Tuning a small helical binder against a DNA glycosylase

The target is a putative 3-methyladenine DNA glycosylase: MKLPRTFYRERDALVGARELIGKGLFTSIDGVRTAGIITETEAYLGVHDRASHASGGRRTARNEVMYAAGGVAYVYLCYGIHHLFNVVVMEKDEPQAVLIRAIHPLDGKGTMLARRGSKTLTTGGPGTLTQALGIRTDHNGEDLTGQRIWLEDIGVKVTKQDLIVGPRVGVDYAGEDALLPYRFRIAPSQLLR

The starting design is a 63-residue minibinder: DKLETYKRHLKQFLHFLRMALKYKAQGHDSDEINKYIADEIREIKETLRAIKKQKAEDKKKKQ

Predicted complex (target, then binder):
Amino acid sequence: MKLPRTFYRERDALVGARELIGKGLFTSIDGVRTAGIITETEAYLGVHDRASHASGGRRTARNEVMYAAGGVAYVYLCYGIHHLFNVVVMEKDEPQAVLIRAIHPLDGKGTMLARRGSKTLTTGGPGTLTQALGIRTDHNGEDLTGQRIWLEDIGVKVTKQDLIVGPRVGVDYAGEDALLPYRFRIAPSQLLR
Amino acid sequence: DKLETYKRHLKQFLHFLRMALKYKAQGHDSDEINKYIADEIREIKETLRAIKKQKAEDKKKKQ
Repeated sequence: MKLPRTFYRERDALVGARELIGKGLFTSIDGVRTAGIITETEAYLGVHDRASHASGGRRTARNEVMYAAGGVAYVYLCYGIHHLFNVVVMEKDEPQAVLIRAIHPLDGKGTMLARRGSKTLTTGGPGTLTQALGIRTDHNGEDLTGQRIWLEDIGVKVTKQDLIVGPRVGVDYAGEDALLPYRFRIAPSQLLR
Repeated sequence: DKLETYKRHLKQFLHFLRMALKYKAQGHDSDEINKYIADEIREIKETLRAIKKQKAEDKKKKQ
């Protein structure tokens, strides 16, 4: 079942990051449908989060999408080489987002492999999953209740005990906030049980 | 504190710039990475201006 607009607008990034584990991330890009099950997320809590692009109320051309009402994609080219896909949550002017860091392939594996250009299909990293799914910067601002990029409850049951919680990756510049337990994962074996 | 906030922003932008320069040196030399580097340099310059302005304001408060 496609996630309704209220899913994105009525929960903060922490709740969103936990609840997105086990959801399907679907793309219909270049005429081909691909999908993966979300297995790793990170929460970015906006103006009070030193790891967030919106830390301290910062608002730039790059991060303007974070300030939109929830239910849109925030896609940017990190370090100039990695497309990163974020789900914007909360109401307008509350710049919270959930970074999708890993998926388990669900549909369109042949297309994913071709997009990745590798011998084996790997989607366990934030740049590898976007490449597999065909997500690029021209999808920045995409309405996640639409038909190009969307998320679904696909019936995968994830309990609190299934979740592995820890600090976020690559945010040492955030000082003490780098230690906050804002990264959530599930082992792919737990998805298959 | 605004000054500490701007210093944290600067630290973040410097991190992004260092990583982009690292990847460029490793052979990822493209129009995309060069634009990213230029954008990060612009953000750093804007942040330095904000720091300079905030220091001047703080100095006035000590008069």

The site is mostly loops. One stretch of the target presents Arg50, His53, Ser55, Arg58 and Arg62, another runs from Leu77 through Tyr79 to Ile81, and a helix contributes Tyr173. The binder meets them with two helices and the connecting loop. Every structure and outcome here is a computed prediction, with no assay behind it. Each mutant edits the binder and is compared with the current lead, initially the starting design.

If we swap in Asp29Asn, at a loop residue with no steady target contact, does the binder hold on any differently? Not really; predicted binding is the same as before. Asn29 also stays off the target, so the charge here probably matters little.

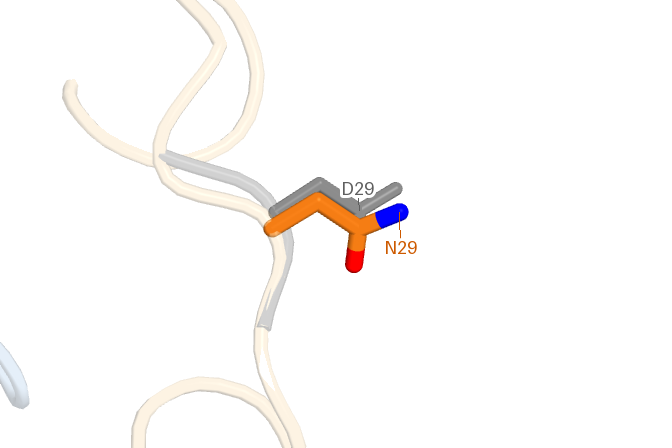
Asp29Asn, with no target residue near enough to draw; close-ups show old side chains in gray, new ones in orange and target residues in blue. Throughout, dashed lines are the polar contacts of just the one model drawn; the description keeps to bonds found in a majority of the models.

What is Lys62Gly likely to do to binding, given that this lysine ends the second helix without a lasting target contact? Likely nothing. Glycine makes no contact either, and a residue so near the chain's end presumably does little for the fold.

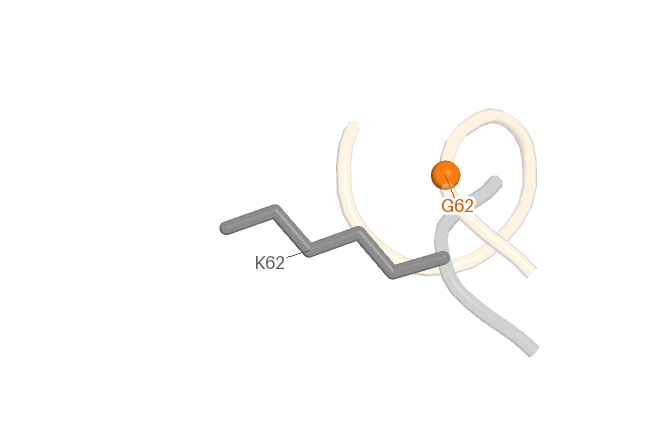
Lys62Gly, with no target residue close enough to show.

Gain, loss or no change from Met19Phe, where the first helix rests against target Tyr79? A predicted loss. The mutant cannot be placed confidently on the target. A rigid ring may fit poorly where flexible methionine can bend around the tyrosine.

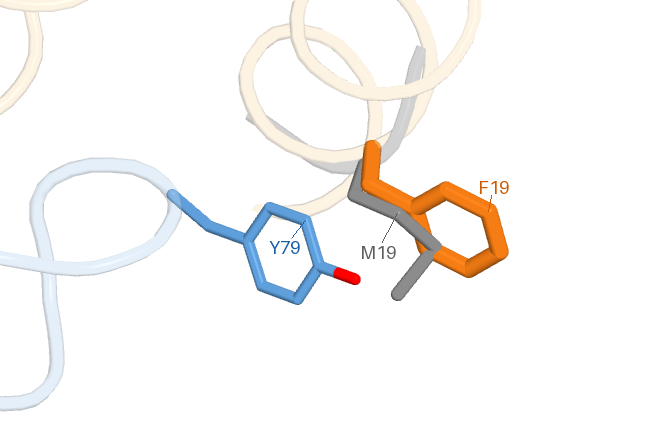
Met19Phe beside target Tyr79.

Is Phe16Gln, replacing a ring that touches target His53, Tyr79 and Tyr173, an improvement over the current lead? No, it is predicted to be on par. Gln16 keeps only Tyr79, and binder His15 slips off target Tyr173. The ring seems less essential than its contacts suggest.

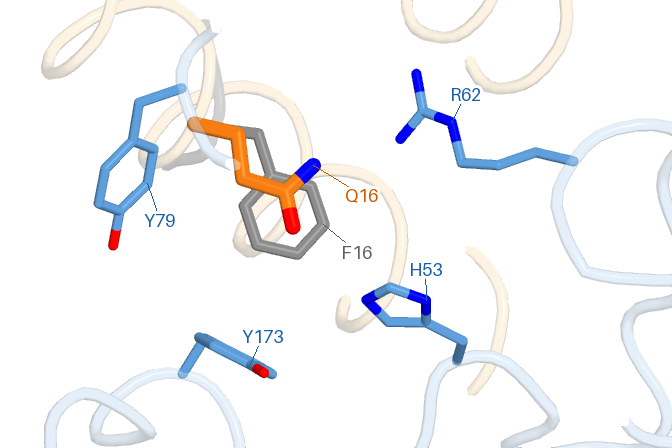
Phe16Gln with target His53, Arg62, Tyr79 and Tyr173.

Does Glu43Asp, shortening a second-helix residue that just grazes target Thr60, change the binder's hold? Not appreciably, in the prediction. Asp43 forms a salt bridge with target Arg62, but exposed ion pairs often add little because water competes for both charges. The starting design remains the current lead.

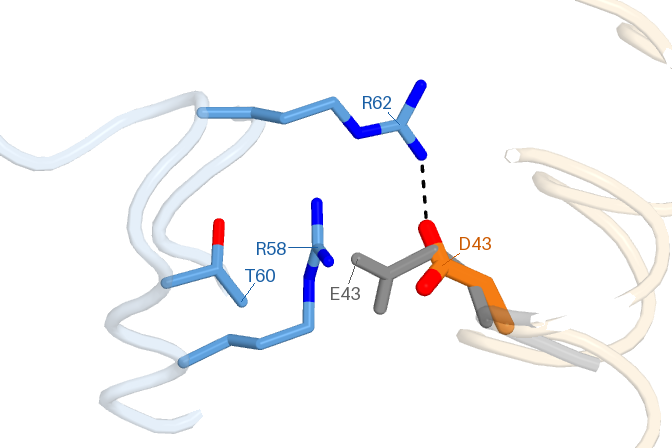
Glu43Asp with target Arg58, Thr60 and Arg62.

Binder Phe13 lies against target Arg58, and binder Ile33 against target Gly80. What is Phe13Trp/Ile33Tyr likely to do to binding? Likely diminish it. Both contacts survive, Tyr33 also reaches target Ile81, and binder Tyr23 gains a hydrogen bond to target His82. These contacts don't explain the decline, and neither edit can be blamed individually.

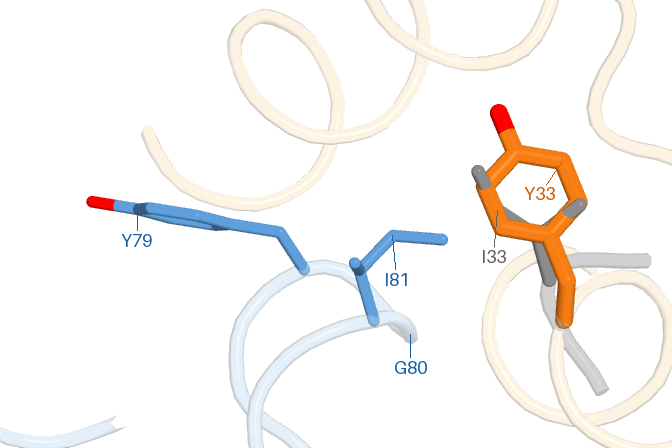
Ile33Tyr with target Tyr79, Gly80 and Ile81.

Binder Arg8 sits against target Arg50, positive beside positive, while binder Gln12 hydrogen-bonds to target Arg58 and touches Tyr173. Gain, loss or no change from Arg8Val/Gln12Tyr? A large predicted loss, leaving no reliable bound arrangement. Valine removes the like charge but may be too short to cover the surface, and tyrosine may crowd the space glutamine fills. Either edit, or both, could be responsible.

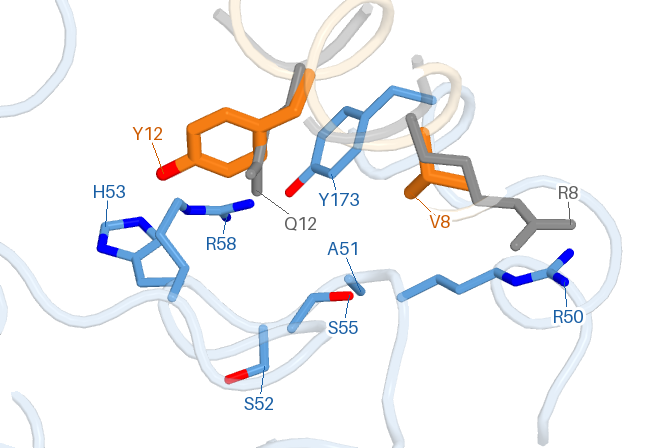
Arg8Val/Gln12Tyr with target Arg50, Ala51, Ser52, His53, Ser55, Arg58 and Tyr173.

Binder His15 hydrogen-bonds to target Tyr79 and leans on Tyr173. Is His15Arg an improvement over the current lead? No, it is a predicted step backward, and where the binder sits becomes uncertain. A compact polar ring probably suits this spot between tyrosines better than a long, charged chain.

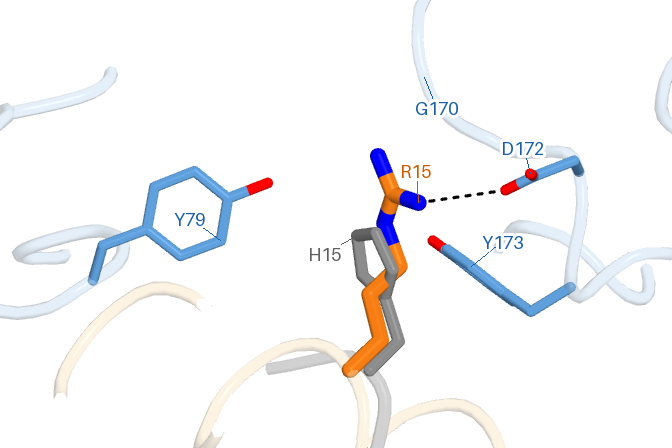
His15Arg with target Tyr79, Gly170, Asp172 and Tyr173.

If we swap in Phe13Leu, removing the ring that lies on target Arg58, does the binder hold on any differently? Not really; the prediction is much as before. Leu13 only brushes the arginine, suggesting that close aromatic contact is optional here.

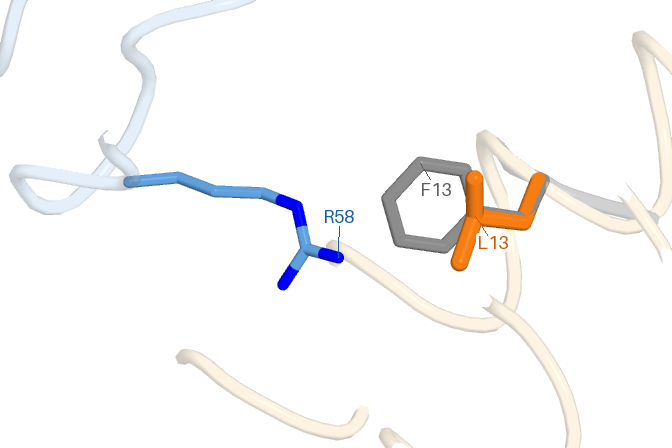
Phe13Leu beside target Arg58.

Binder His9 hydrogen-bonds to the backbone of target Ser55 and nestles against that serine and Arg58. What is His9Tyr likely to do to binding? Likely nothing. Tyr9 preserves these contacts, presumably because it too combines a ring with a hydrogen-bonding group, although binder Phe16 loses touch with target His53.

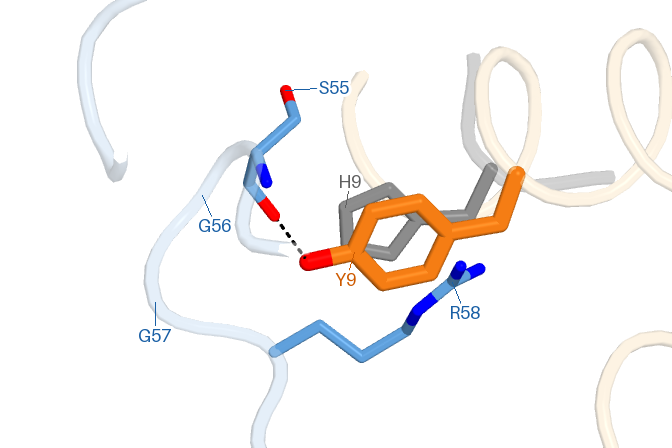
His9Tyr with target Ser55, Gly56, Gly57 and Arg58.

Gain, loss or no change from His9Leu, replacing the same partner of target Ser55 and Arg58? A predicted loss, with no trustworthy placement of the binder. Unlike histidine and tyrosine, leucine has no side-chain group that can hydrogen-bond, which may leave the target's backbone unsatisfied.

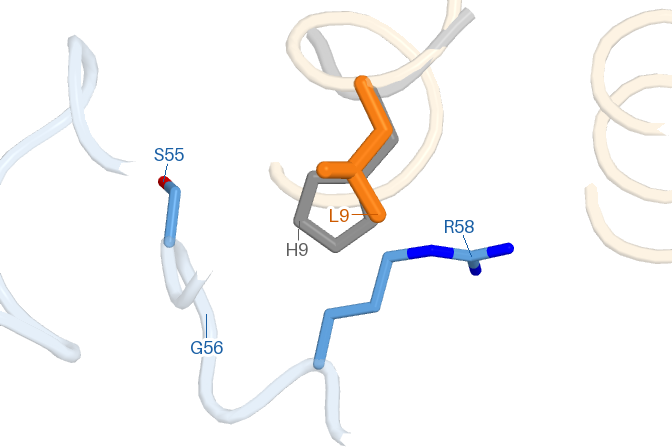
His9Leu with target Ser55, Gly56 and Arg58.

Binder Arg8 still faces target Arg50, and His28 in the binder's loop touches target Ile81. Is Arg8Tyr/His28Tyr an improvement over the current lead? Yes, a predicted improvement, and both edits carry forward. Tyr8 lies against target Arg50 and Tyr173 and hydrogen-bonds to the Arg50 backbone, while Tyr28 keeps the Ile81 contact. Elsewhere, binder Phe16 and Tyr36 give up some packing. Trading charge repulsion for a ring against arginine is a plausible reason, but neither edit is tested alone.

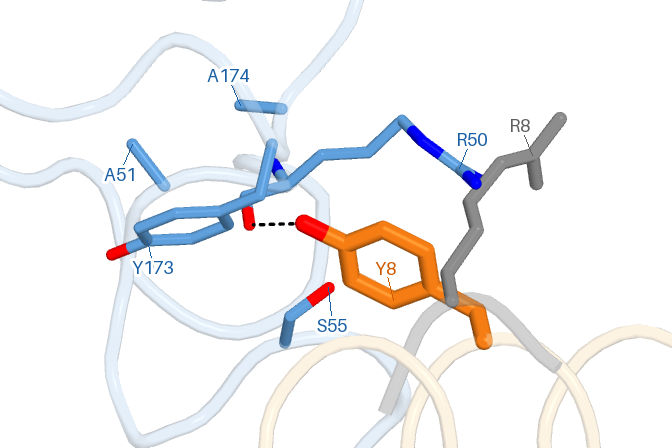
Arg8Tyr with target Arg50, Ala51, Ser55, Tyr173 and Ala174.

If we add Thr5Asp, where the first helix touches target Gly56, does the binder hold on any differently? Yes, it is predicted to hold on better, and this mutant becomes the current lead. Asp5 still touches Gly56. Binder Glu4 gains a salt bridge with target Arg50 and binder His15 settles against target Tyr79, while binder Tyr8 loses its backbone hydrogen bond. Aspartate makes no salt bridge itself, so the benefit may come from general attraction to this arginine-rich loop or from stabilizing the start of the helix.

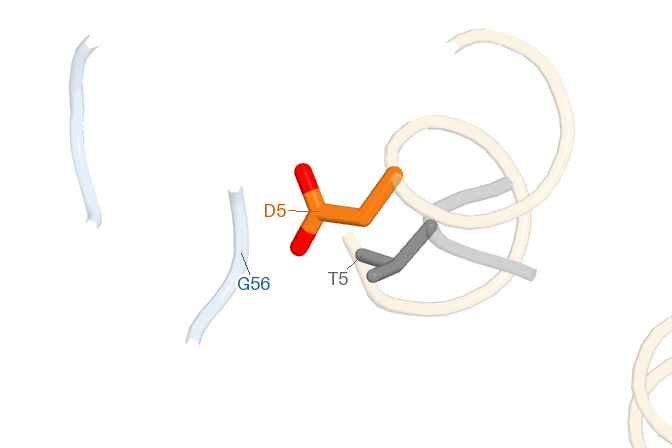
Thr5Asp beside target Gly56.

In the current lead, binder Tyr8 touches target Arg50 and Ala174, and binder Phe16 touches target His53, Tyr79 and Tyr173. What is Tyr8Phe/Phe16Leu likely to do to binding? Likely diminish it. Phe8 keeps the same neighbors, but Leu16 retains only Tyr79. Binder Glu4 loses its salt bridge, and binder Gln12 trades a hydrogen bond to the backbone of target Ser52 for one to Tyr173. Since glutamine was tolerated at position 16, losing that ring is an incomplete explanation, and the two edits cannot be separated.

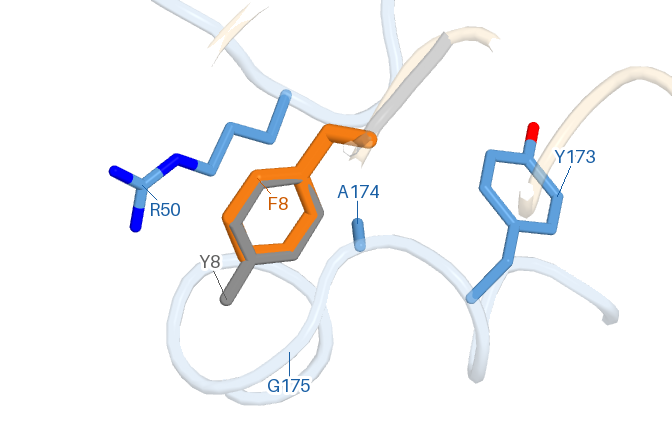
Tyr8Phe with target Arg50, Tyr173, Ala174 and Gly175.

Gain, loss or no change from His9Gln, again at the residue that bonds to the backbone of target Ser55 and touches Arg58? A predicted gain, and the edit is kept. Gln9 preserves the backbone hydrogen bond and adds one to Arg58. Binder Thr47 also bonds to that arginine, and binder Gln12 meets target His53. Glutamine's amide can donate and accept at once, which probably suits a spot between backbone and arginine.

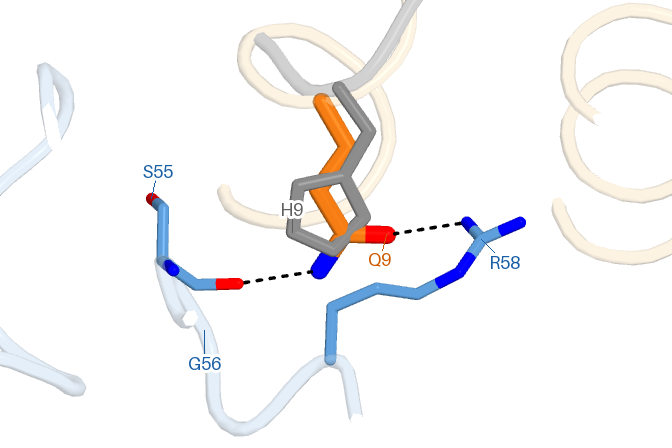
His9Gln with target Ser55, Gly56 and Arg58.

Is Phe13Glu, putting an acid where the ring rests on target Arg58, an improvement over the current lead? No, it is predicted to be a step backward. Glu13 does form a salt bridge with Arg58, but binder Gln9 loses its hydrogen bonds to both Ser55 and Arg58. The acid may draw the arginine out of a better arrangement. With leucine tolerated earlier, the charge looks more troublesome than the missing ring.

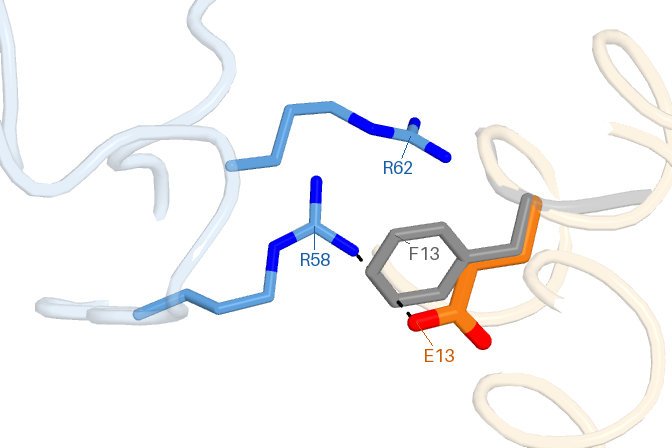
Phe13Glu with target Arg58 and Arg62.

The best design overall is Thr5Asp/Arg8Tyr/His9Gln/His28Tyr, with a confidently modelled interface and far better predicted binding than the start: DKLEDYKYQLKQFLHFLRMALKYKAQGYDSDEINKYIADEIREIKETLRAIKKQKAEDKKKKQ

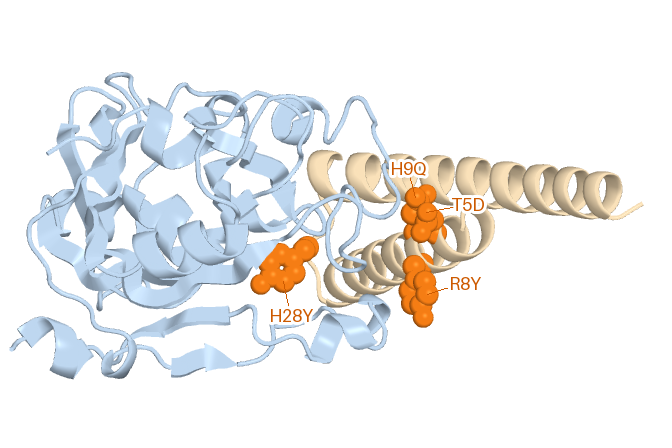
The final complex, with the target in pale blue, the binder in pale orange and side chains that differ from the start as orange spheres.

For this target, the predictions favor a largely nonpolar patch around its Tyr79, Ile81 and Tyr173. Binder His15, Phe16, Met19, Ala20, Tyr23, Tyr28 and Tyr36 supply it, with His15 and Tyr36 also hydrogen-bonding to Tyr79. Keep the compact histidine at 15 and the flexible methionine at 19, avoiding arginine and phenylalanine there, respectively. Position 16 tolerates glutamine.

Along the target's arginine-rich loop, the predictions favor aspartate at binder position 5, a hydrogen-bonding side chain at 9, preferably glutamine, and a moderately sized nonpolar residue at 13. Tyrosine at 8 and 28 and glutamine at 12 are also favored, though the evidence comes from paired edits. On the second helix, binder Glu40 pairs with target Arg62, while binder Glu43, Glu46 and Thr47 engage target Arg58. Avoid leucine at 9 and glutamate at 13: even on this positive surface, a new salt bridge is a poor trade in the predictions when it costs neighboring hydrogen bonds.